The target is an RNA polymerase sigma-70 region 2 domain-containing protein from Roseburia.

Target sequence: MDKHEFEQFVTEHGKDILRFCRMNAGSTERGNELYQDTMVKLLEKQKKLDAAQNIKSYAMQTAILLWKARKIRRRNRHF

Starting nanobody, numbered sequentially along the chain: QVQLVESGGGLVQAGGSLRLSCAASGFTGFVLSMGWYRQAPGKEREFVAAIDWGIDTPYYADSVKGRFTISRDNAKNTVYLQMNSLKPEDTAVYYCAVRVFDLDGGPRAYYYWGQGTQVTVSS

The two are predicted to dock like this:
């Protein structure tokens, strides 16, 4: 996936992914942190991602895995 | 290289207002988050407000909700903090903070900090 495809993906699906992150994390603050980390993970894999695949489902699965890992430790909000 | 230029700090009486700004430049890629932290003498840095890429709704520390408003101009990669109803306890160095994913850099997002701008609220 190139830069323009990724920007388009975030424009089309970012709000749904954010809502999903907030629901799983149980708060706006924690959900926003989860969303940002999910986006970073997608960006780290962007060259391997195919725009024709279900990237939204992959993003939501990624968010679940990151949330489970966080239950053991705290993270800074944004920074 | 990523550079942050902060402005807008100063001295103001309690109940007054200030507007901070921070412009980010020197990268190709995504600004994932833009926000503000503050640090009073002898205290740890604390979160104030942030706004994330792809999210129109910003978030705030409880201590500033209803008084501070964060906004961003994506075309200029600039974040603003409008601080109203200022209190002496808001006195601190305010740091612009951004999280950038550089498309030409390594495979990770990095955090960048401004030099800080002093805000002093007198009683």
């Amino acid at each position: 996936m190139d830069k323009h495809e990724f920007e388009q993906f975030v424009t089309e699906h970012g709000k749904d992914i954010l809502r999903f992150c907030r629901m799983n994390a149980g708060s706006t603050e924690r959900g926003n942190e989860l969303y940002q980390d999910t986006m970073v993970k997608l960006l780290e894999k962007q060259k391997k991602l195919d725009a024709a695949q279900n990237i939204k489902s992959y993003a939501m699965q990624t968010a679940i895995l990151l949330w489970k890992a966080r239950k053991i430790r705290r993270r800074n909000r944004h920074f | 290289q990523v550079q942050l230029v902060e402005s807008g700090g100063g001295l103001v009486q309690a109940g007054g207002s200030l507007r901070l700004s921070c412009a980010a430049s020197g990268f190709t890629g995504f600004v994932l988050s833009m926000g503000w932290y503050r640090q009073a003498p002898g205290k740890e840095r604390e979160f104030v407000a942030a706004i994330d890429w792809g999210i129109d709704t910003p978030y705030y520390a409880d201590s500033v909700k209803g008084r501070f408003t964060i906004s961003r101009d994506n075309a200029k990669n600039t974040v603003y903090l409008q601080m109203n109803s200022l209190k002496p306890e808001d006195t601190a160095v305010y740091y612009c903070a951004v999280r950038v994913f550089d498309l030409d850099g390594g495979p990770r997002a990095y955090y960048y900090w401004g030099q800080g701008t002093q805000v002093t609220v007198s009683s």

Every structure and binding outcome here is computed, and none is measured.

Step 1. Does the binder mutation Phe30Tyr raise predicted binding?

Result: It does, by a large margin, and the variant becomes the baseline. In CDR1, Phe30 lies against the target's Lys3, Phe6, Glu7 and Leu43. Tyrosine keeps these contacts and also reaches target Gln46, forming a hydrogen bond. Elsewhere, binder Arg99 loses its salt bridge to target Asp37, and binder Ala109 leaves target Val40. With several contacts shifting, the new hydrogen bond need not be the cause of the gain.

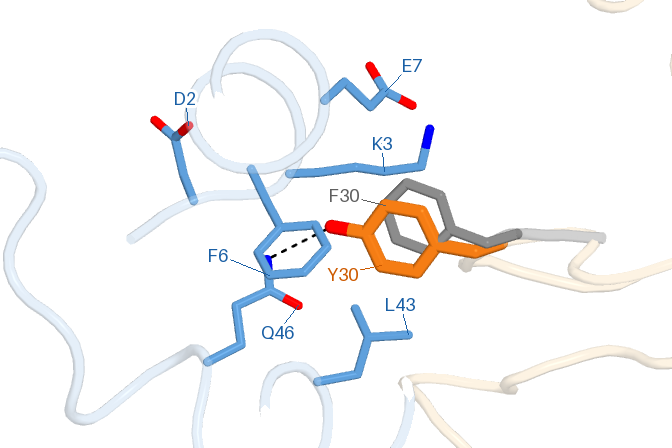
Phe30Tyr beside target Lys3, Phe6, Glu7, Leu43 and Gln46, with the old side chain gray, the new one orange and target residues blue. Each close-up shows one of several predicted models, with close polar atoms joined by dashes; the text follows the consensus of the predictions, so the two can differ.

Step 2. What happens to predicted binding when the binder carries Thr57Val?

Result: It stays about level, so the baseline is unchanged. Thr57 in CDR2 has no lasting contact, whereas the similarly shaped but nonpolar valine rests on target Lys15 and Leu18. Binder Tyr111 also gains contacts with target His78 and Phe79. These additions bring no clear benefit.

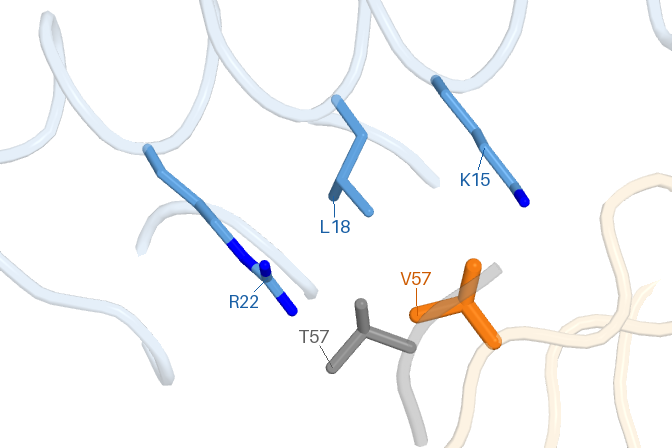
Thr57Val near target Lys15, Leu18 and Arg22, with the old binder laid onto the new pose.

Step 3. Suppose the budget covers only variants predicted to improve binding. Does Ser33Leu/Thr57Val/Phe101Tyr qualify?

Result: It qualifies; predicted binding goes up, and all three mutations join the baseline. In CDR1, Leu33 reaches target Gln36, where serine had no steady partner. Val57 again meets target Lys15 and Leu18. In CDR3, Tyr101 covers target Val40, Leu43 and Glu44, just as phenylalanine did. Added nonpolar contact plausibly helps, but this step alone cannot divide the credit.

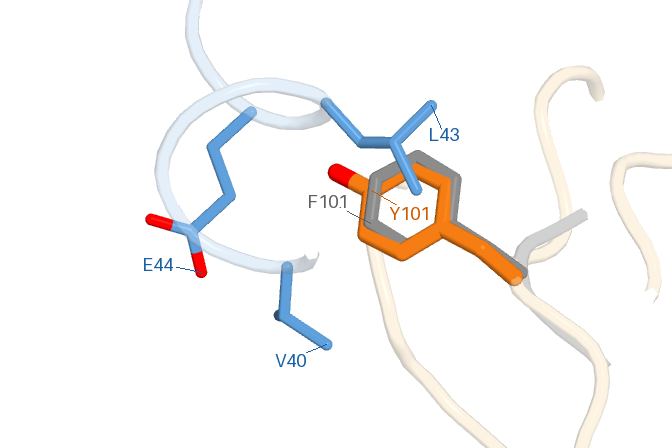
Phe101Tyr beside target Val40, Leu43 and Glu44.

Step 4. Is binding predicted to be tighter, looser or the same with Leu33Pro/Leu103Ser/Tyr111Asn?

Result: Much looser, and the baseline stands. Pro33 still touches target Gln36 and adds Phe79. In CDR3, Ser103 loses leucine's faint contact with target Lys3 and Gln46, while Asn111 gains contact with target Phe79 and a hydrogen bond to its backbone. In CDR2, binder Ile55 leaves target Val10 and binder Tyr59 moves from target Asn32 to Thr28. Proline lacks a backbone NH and may distort the base of CDR1, though no mutation is isolated here.

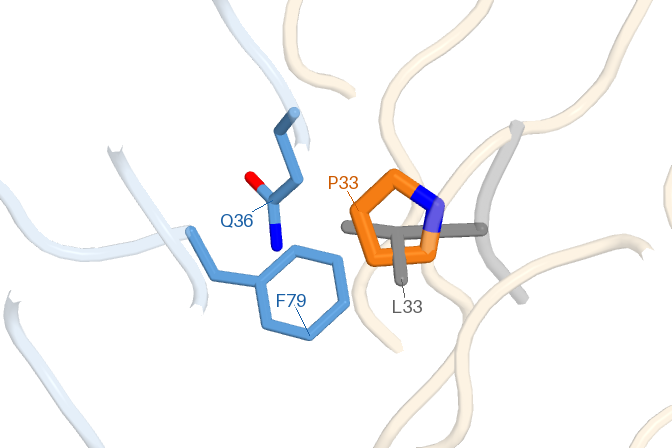
Leu33Pro beside target Gln36 and Phe79.

Step 5. What is the computed verdict on Leu33Pro/Leu103Ser/Asp104Gly?

Result: Strongly detrimental, so none is kept. Pro33 retains the contact with target Gln36, Ser103 again loses its light touch, and CDR3 position 104 has no steady partner before or after. Binder Trp53 even gains contacts with target Phe6, Glu7 and Val10. The contacts explain little, but the mutations shared with step 4, Leu33Pro and Leu103Ser, are the natural suspects.

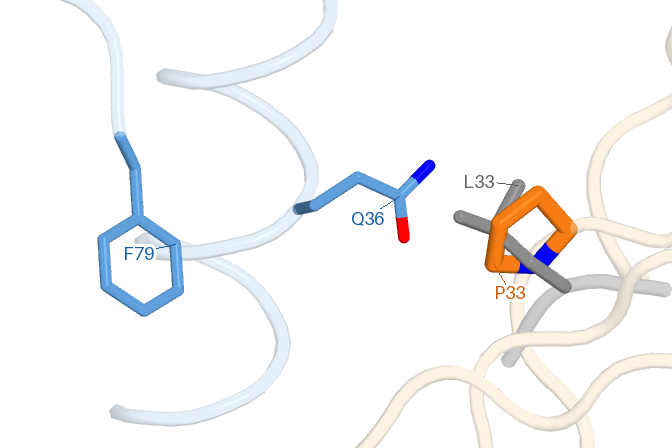
Leu33Pro with target Gln36 and Phe79.

Step 6. If Gly29Gln/Leu33Gln/Ile55Asp were made, would predicted binding suffer?

Result: Yes, severely, and the baseline stays. The variant has no reliable modelled placement, so only the old contacts can be read. Gly29 in CDR1 grazes target Lys3, Leu33 rests on target Gln36, and Ile55 fills a patch formed by target Val10, Gly14, Lys15, Leu18 and Tyr35. Burying aspartate on that largely nonpolar surface would probably be costly, but either glutamine could contribute too.

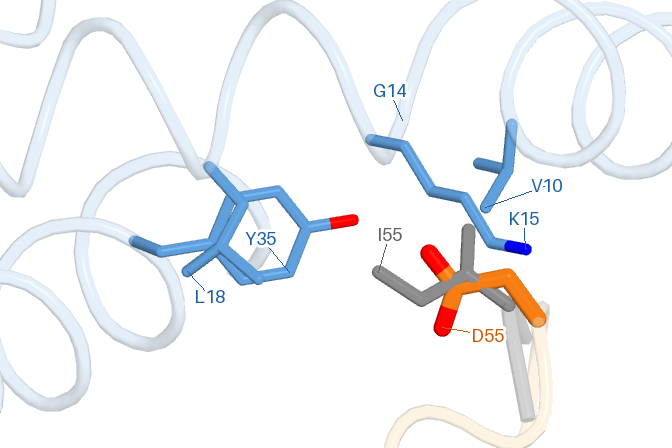
Ile55Asp near target Val10, Gly14, Lys15, Leu18 and Tyr35, with the variant laid onto the earlier design's pose.

Step 7. Does Tyr101Arg raise predicted binding?

Result: It doesn't; it lowers it sharply, and Tyr101 stays. The tyrosine ring spans target Val40, Leu43 and Glu44. Arginine keeps Leu43 and hydrogen bonds to its backbone and to target Gln46, but it leaves Val40 and Glu44, forming no salt bridge with the glutamate. The new polar bonds apparently cannot replace a broad ring lying on the helix.

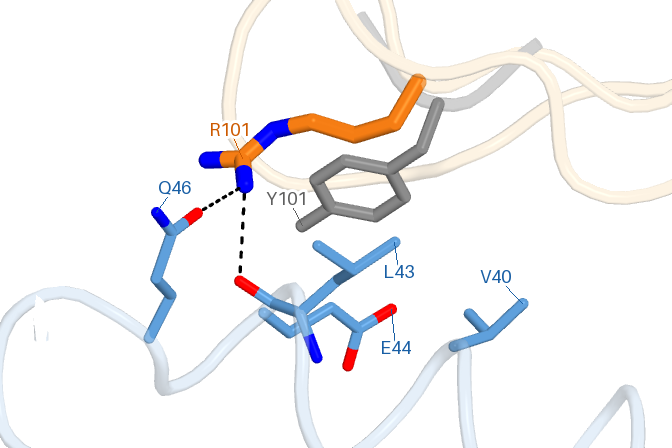
Tyr101Arg beside target Val40, Leu43, Glu44 and Gln46.

Step 8. What happens to predicted binding when the binder carries Ile55Ala?

Result: It deteriorates, so Ile55 is retained. Alanine touches only target Gly14, giving up Val10, Lys15, Leu18 and Tyr35. New contacts from binder Leu32 to target Gln36 and from binder Asp52 to target Tyr35 do not compensate. Glycine leaves room on a helix surface, and a methyl group is probably too small to fill it.

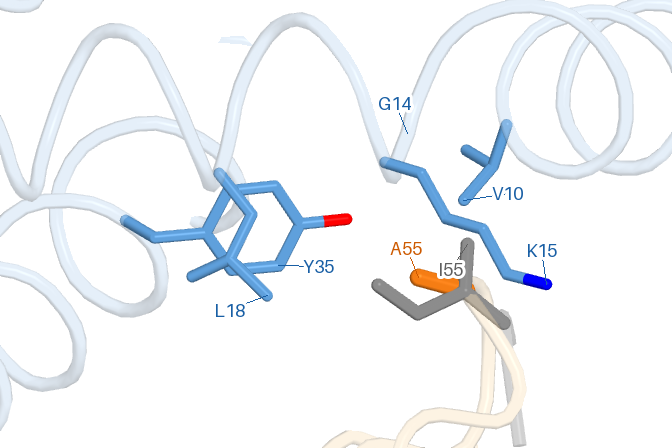
Ile55Ala beside target Val10, Gly14, Lys15, Leu18 and Tyr35.

Step 9. Only predicted improvements are worth keeping. Does Tyr30Phe qualify?

Result: It doesn't; predicted binding is flat, and Tyr30 remains. In this baseline, tyrosine contacts target Phe6, Glu7 and Leu43 without the earlier hydrogen bond to Gln46. Phenylalanine covers the same residues plus Lys3 and Gln46. Either ring now serves, which suggests that the large gain in step 1 depended on the rest of that design.

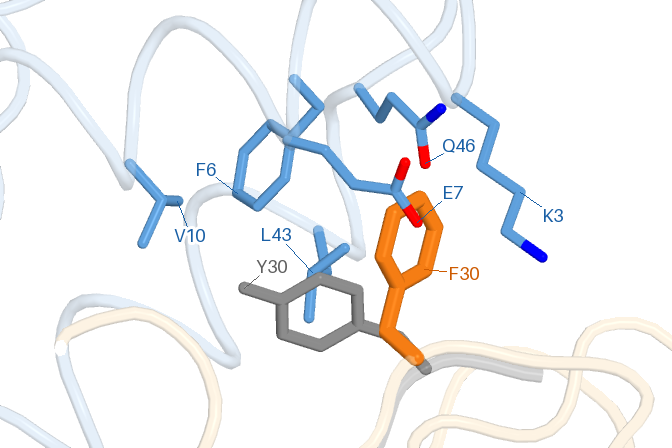
Tyr30Phe beside target Lys3, Phe6, Glu7, Leu43 and Gln46.

Step 10. Is predicted binding tighter, looser or the same with Leu33Gly/Ile55Met/Tyr101Trp?

Result: Far looser, and the baseline holds. Gly33 loses target Gln36 and only brushes Phe79. Met55 reaches the same target residues as isoleucine, while Trp101 keeps target Leu43 and Glu44 but loses Val40. Binder Tyr30 also leaves target Glu7. A more flexible CDR1 or a poorly seated larger ring could be responsible, and methionine cannot be judged separately.

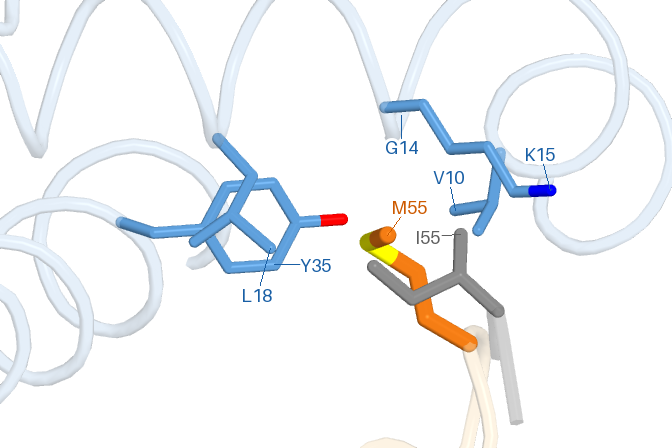
Ile55Met beside target Val10, Gly14, Lys15, Leu18 and Tyr35.

Step 11. What is the computed verdict on Leu33Ser?

Result: Detrimental, so Leu33 stays. Restoring the original serine removes the contact with target Gln36 and offers nothing in its place. This isolates one part of step 3 and shows that leucine contributes, probably because it is long enough to lie against the glutamine side chain.

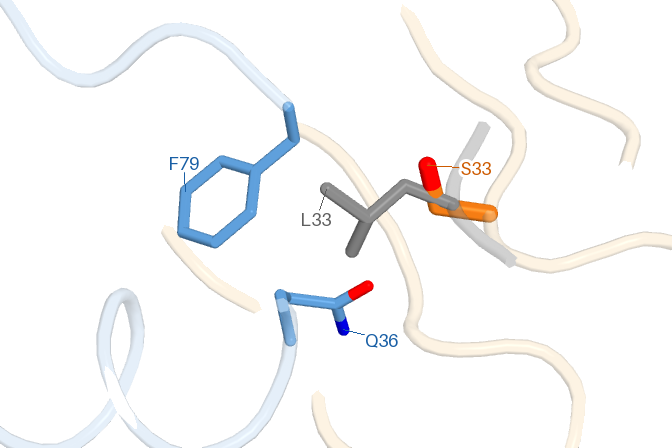
Leu33Ser beside target Gln36 and Phe79.

Step 12. If Met34Phe were made, would predicted binding suffer?

Result: No, it would actually improve, and Phe34 enters the baseline. Neither side chain makes steady contact with the target, so the contacts do not explain the gain. This CDR1 position usually points into a nanobody's core, where a rigid ring might help hold the neighboring loop in shape.

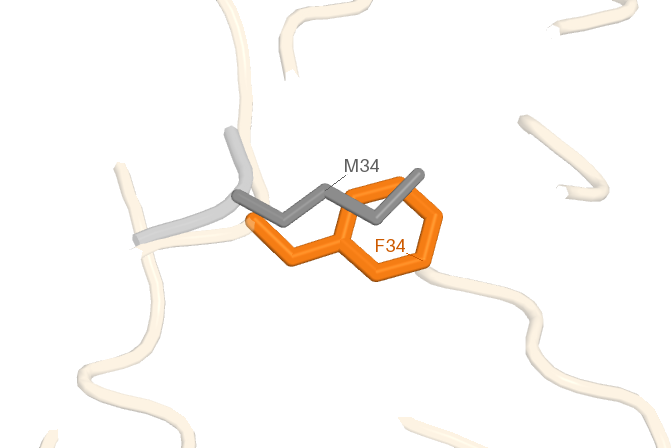
Met34Phe, with no target residue close enough to be drawn.

Step 13. Does Tyr111Asn raise predicted binding?

Result: It doesn't; it lowers it, and Tyr111 is kept. Both side chains merely skim target Phe79, and the hydrogen bond from step 4 does not appear. The contacts offer no clear cause, although the ring may support CDR3 from within the binder.

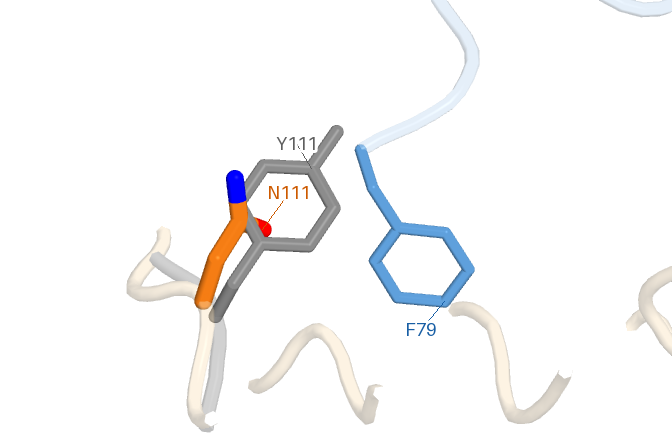
Tyr111Asn near target Phe79.

Step 14. What happens to predicted binding when the binder carries Tyr101Ile?

Result: It deteriorates, leaving the baseline in place. Isoleucine keeps target Val40 and Leu43 but falls short of Glu44. Binder Leu103 gains contact with target Leu43 while binder Tyr30 loses it. Together with step 7, this suggests that the site favors a flat ring spanning the whole patch, and that hydrophobicity alone is insufficient.

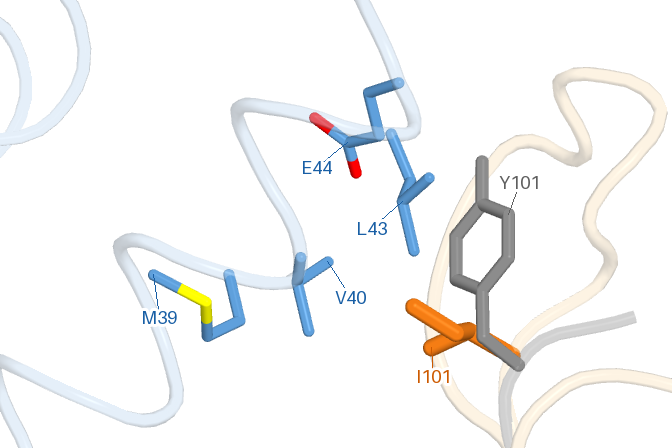
Tyr101Ile beside target Met39, Val40, Leu43 and Glu44.

Step 15. If a mutation must improve predicted binding to earn its place, does Arg108Thr qualify?

Result: It doesn't; predicted binding is flat, and Arg108 remains. This CDR3 arginine has no steady partner, and threonine only grazes target Glu44. With no salt bridge to lose, the charge seems to matter little.

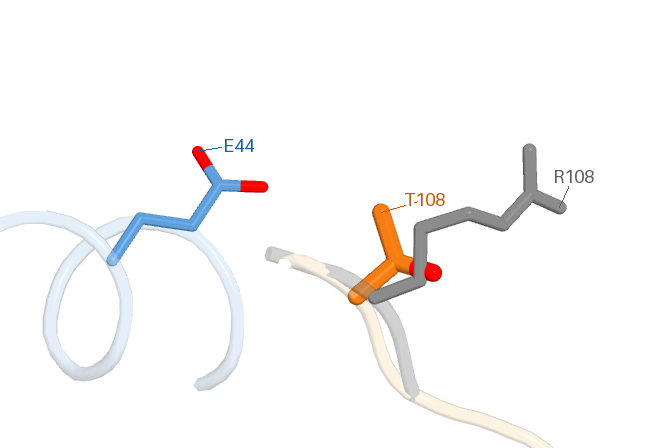
Arg108Thr near target Glu44.

Step 16. Is predicted binding tighter, looser or the same with Gly106Asn?

Result: About the same, so the baseline is unchanged. Neither residue engages the target from this part of CDR3. Asparagine can adopt some of the backbone angles that glycine favors, which may be why the loop tolerates it.

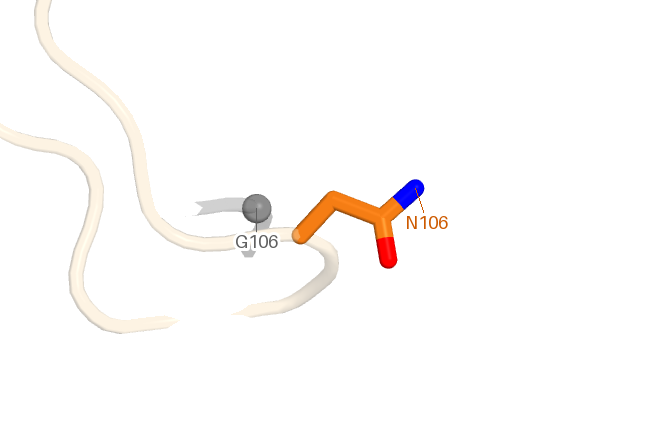
Gly106Asn, with no target residue near enough to be drawn.

Step 17. What is the computed verdict on Leu32Phe?

Result: Strongly detrimental, so Leu32 stays. In CDR1, leucine sits lightly against target Gln36, Met39, Val40 and Leu43. Phenylalanine makes firmer contact with Met39, Val40 and Leu43 but leaves Gln36. Closer contact is no benefit here, perhaps because the bulkier ring crowds a helix that binder Tyr30 and Tyr101 also need to reach.

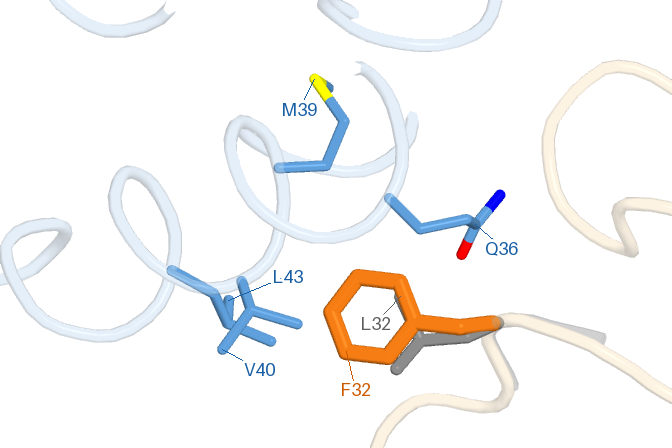
Leu32Phe beside target Gln36, Met39, Val40 and Leu43.

Step 18. If Tyr110Lys were made, would predicted binding suffer?

Result: No, it would hold steady, and with no gain the baseline keeps Tyr110. Neither residue at this CDR3 position has a lasting target contact, which is consistent with its tolerance of a very different side chain.

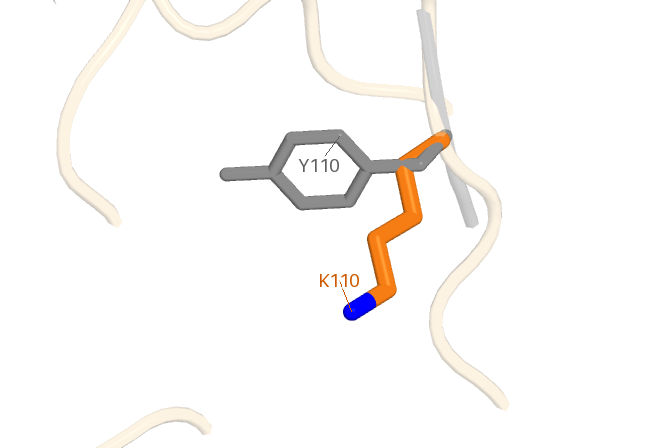
Tyr110Lys, with no target residue close enough to be drawn.

The best design is the baseline from step 12, carrying Phe30Tyr/Ser33Leu/Met34Phe/Thr57Val/Phe101Tyr. Its interface is modelled with confidence, and it is predicted to bind far better than the starting nanobody.

Final sequence: QVQLVESGGGLVQAGGSLRLSCAASGFTGYVLLFGWYRQAPGKEREFVAAIDWGIDVPYYADSVKGRFTISRDNAKNTVYLQMNSLKPEDTAVYYCAVRVYDLDGGPRAYYYWGQGTQVTVSS

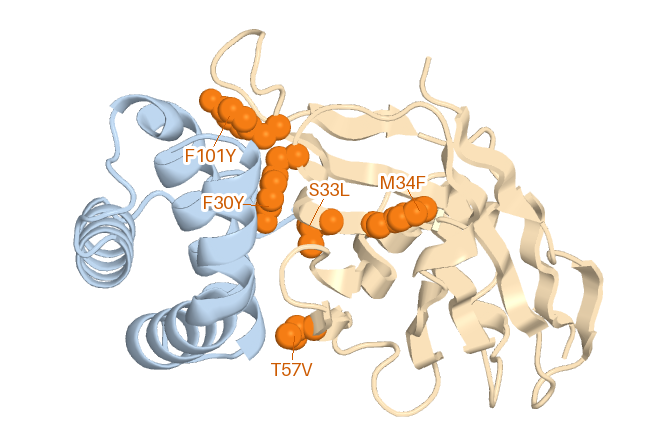
The whole final complex, with the target pale blue, the binder pale orange and side chains that differ from the start as orange spheres.

Against this target, the predictions favor well-fitted nonpolar side chains laid across its helices. Binder position 30 takes tyrosine or phenylalanine against target Phe6, Glu7 and Leu43. Position 101 does best with tyrosine across target Val40, Leu43 and Glu44, though it was never compared with phenylalanine in isolation. Position 55 favors a substantial aliphatic side chain such as isoleucine over target Val10, Gly14, Lys15, Leu18 and Tyr35, and position 33 favors leucine against target Gln36 and Phe79.

Around these anchors, the modelled interface includes hydrogen bonds from the binder's Gly29 backbone to target Lys3 and from binder Asp52 to target Gln36. Binder Phe47, Val57, Tyr59 and Leu103 add peripheral contacts. The predictions also favor Phe34 and Tyr111 despite little or no direct contact, while positions 106, 108 and 110 tolerate the mutations tried.

The predictions argue against enlarging binder Leu32 to phenylalanine, shrinking Leu33 or Ile55, and replacing the ring at 101 with arginine or isoleucine. Proline, glycine or glutamine at 33, aspartate at 55 and serine at 103 also deserve caution, although they appear only in unfavorable combinations and their separate effects are unknown.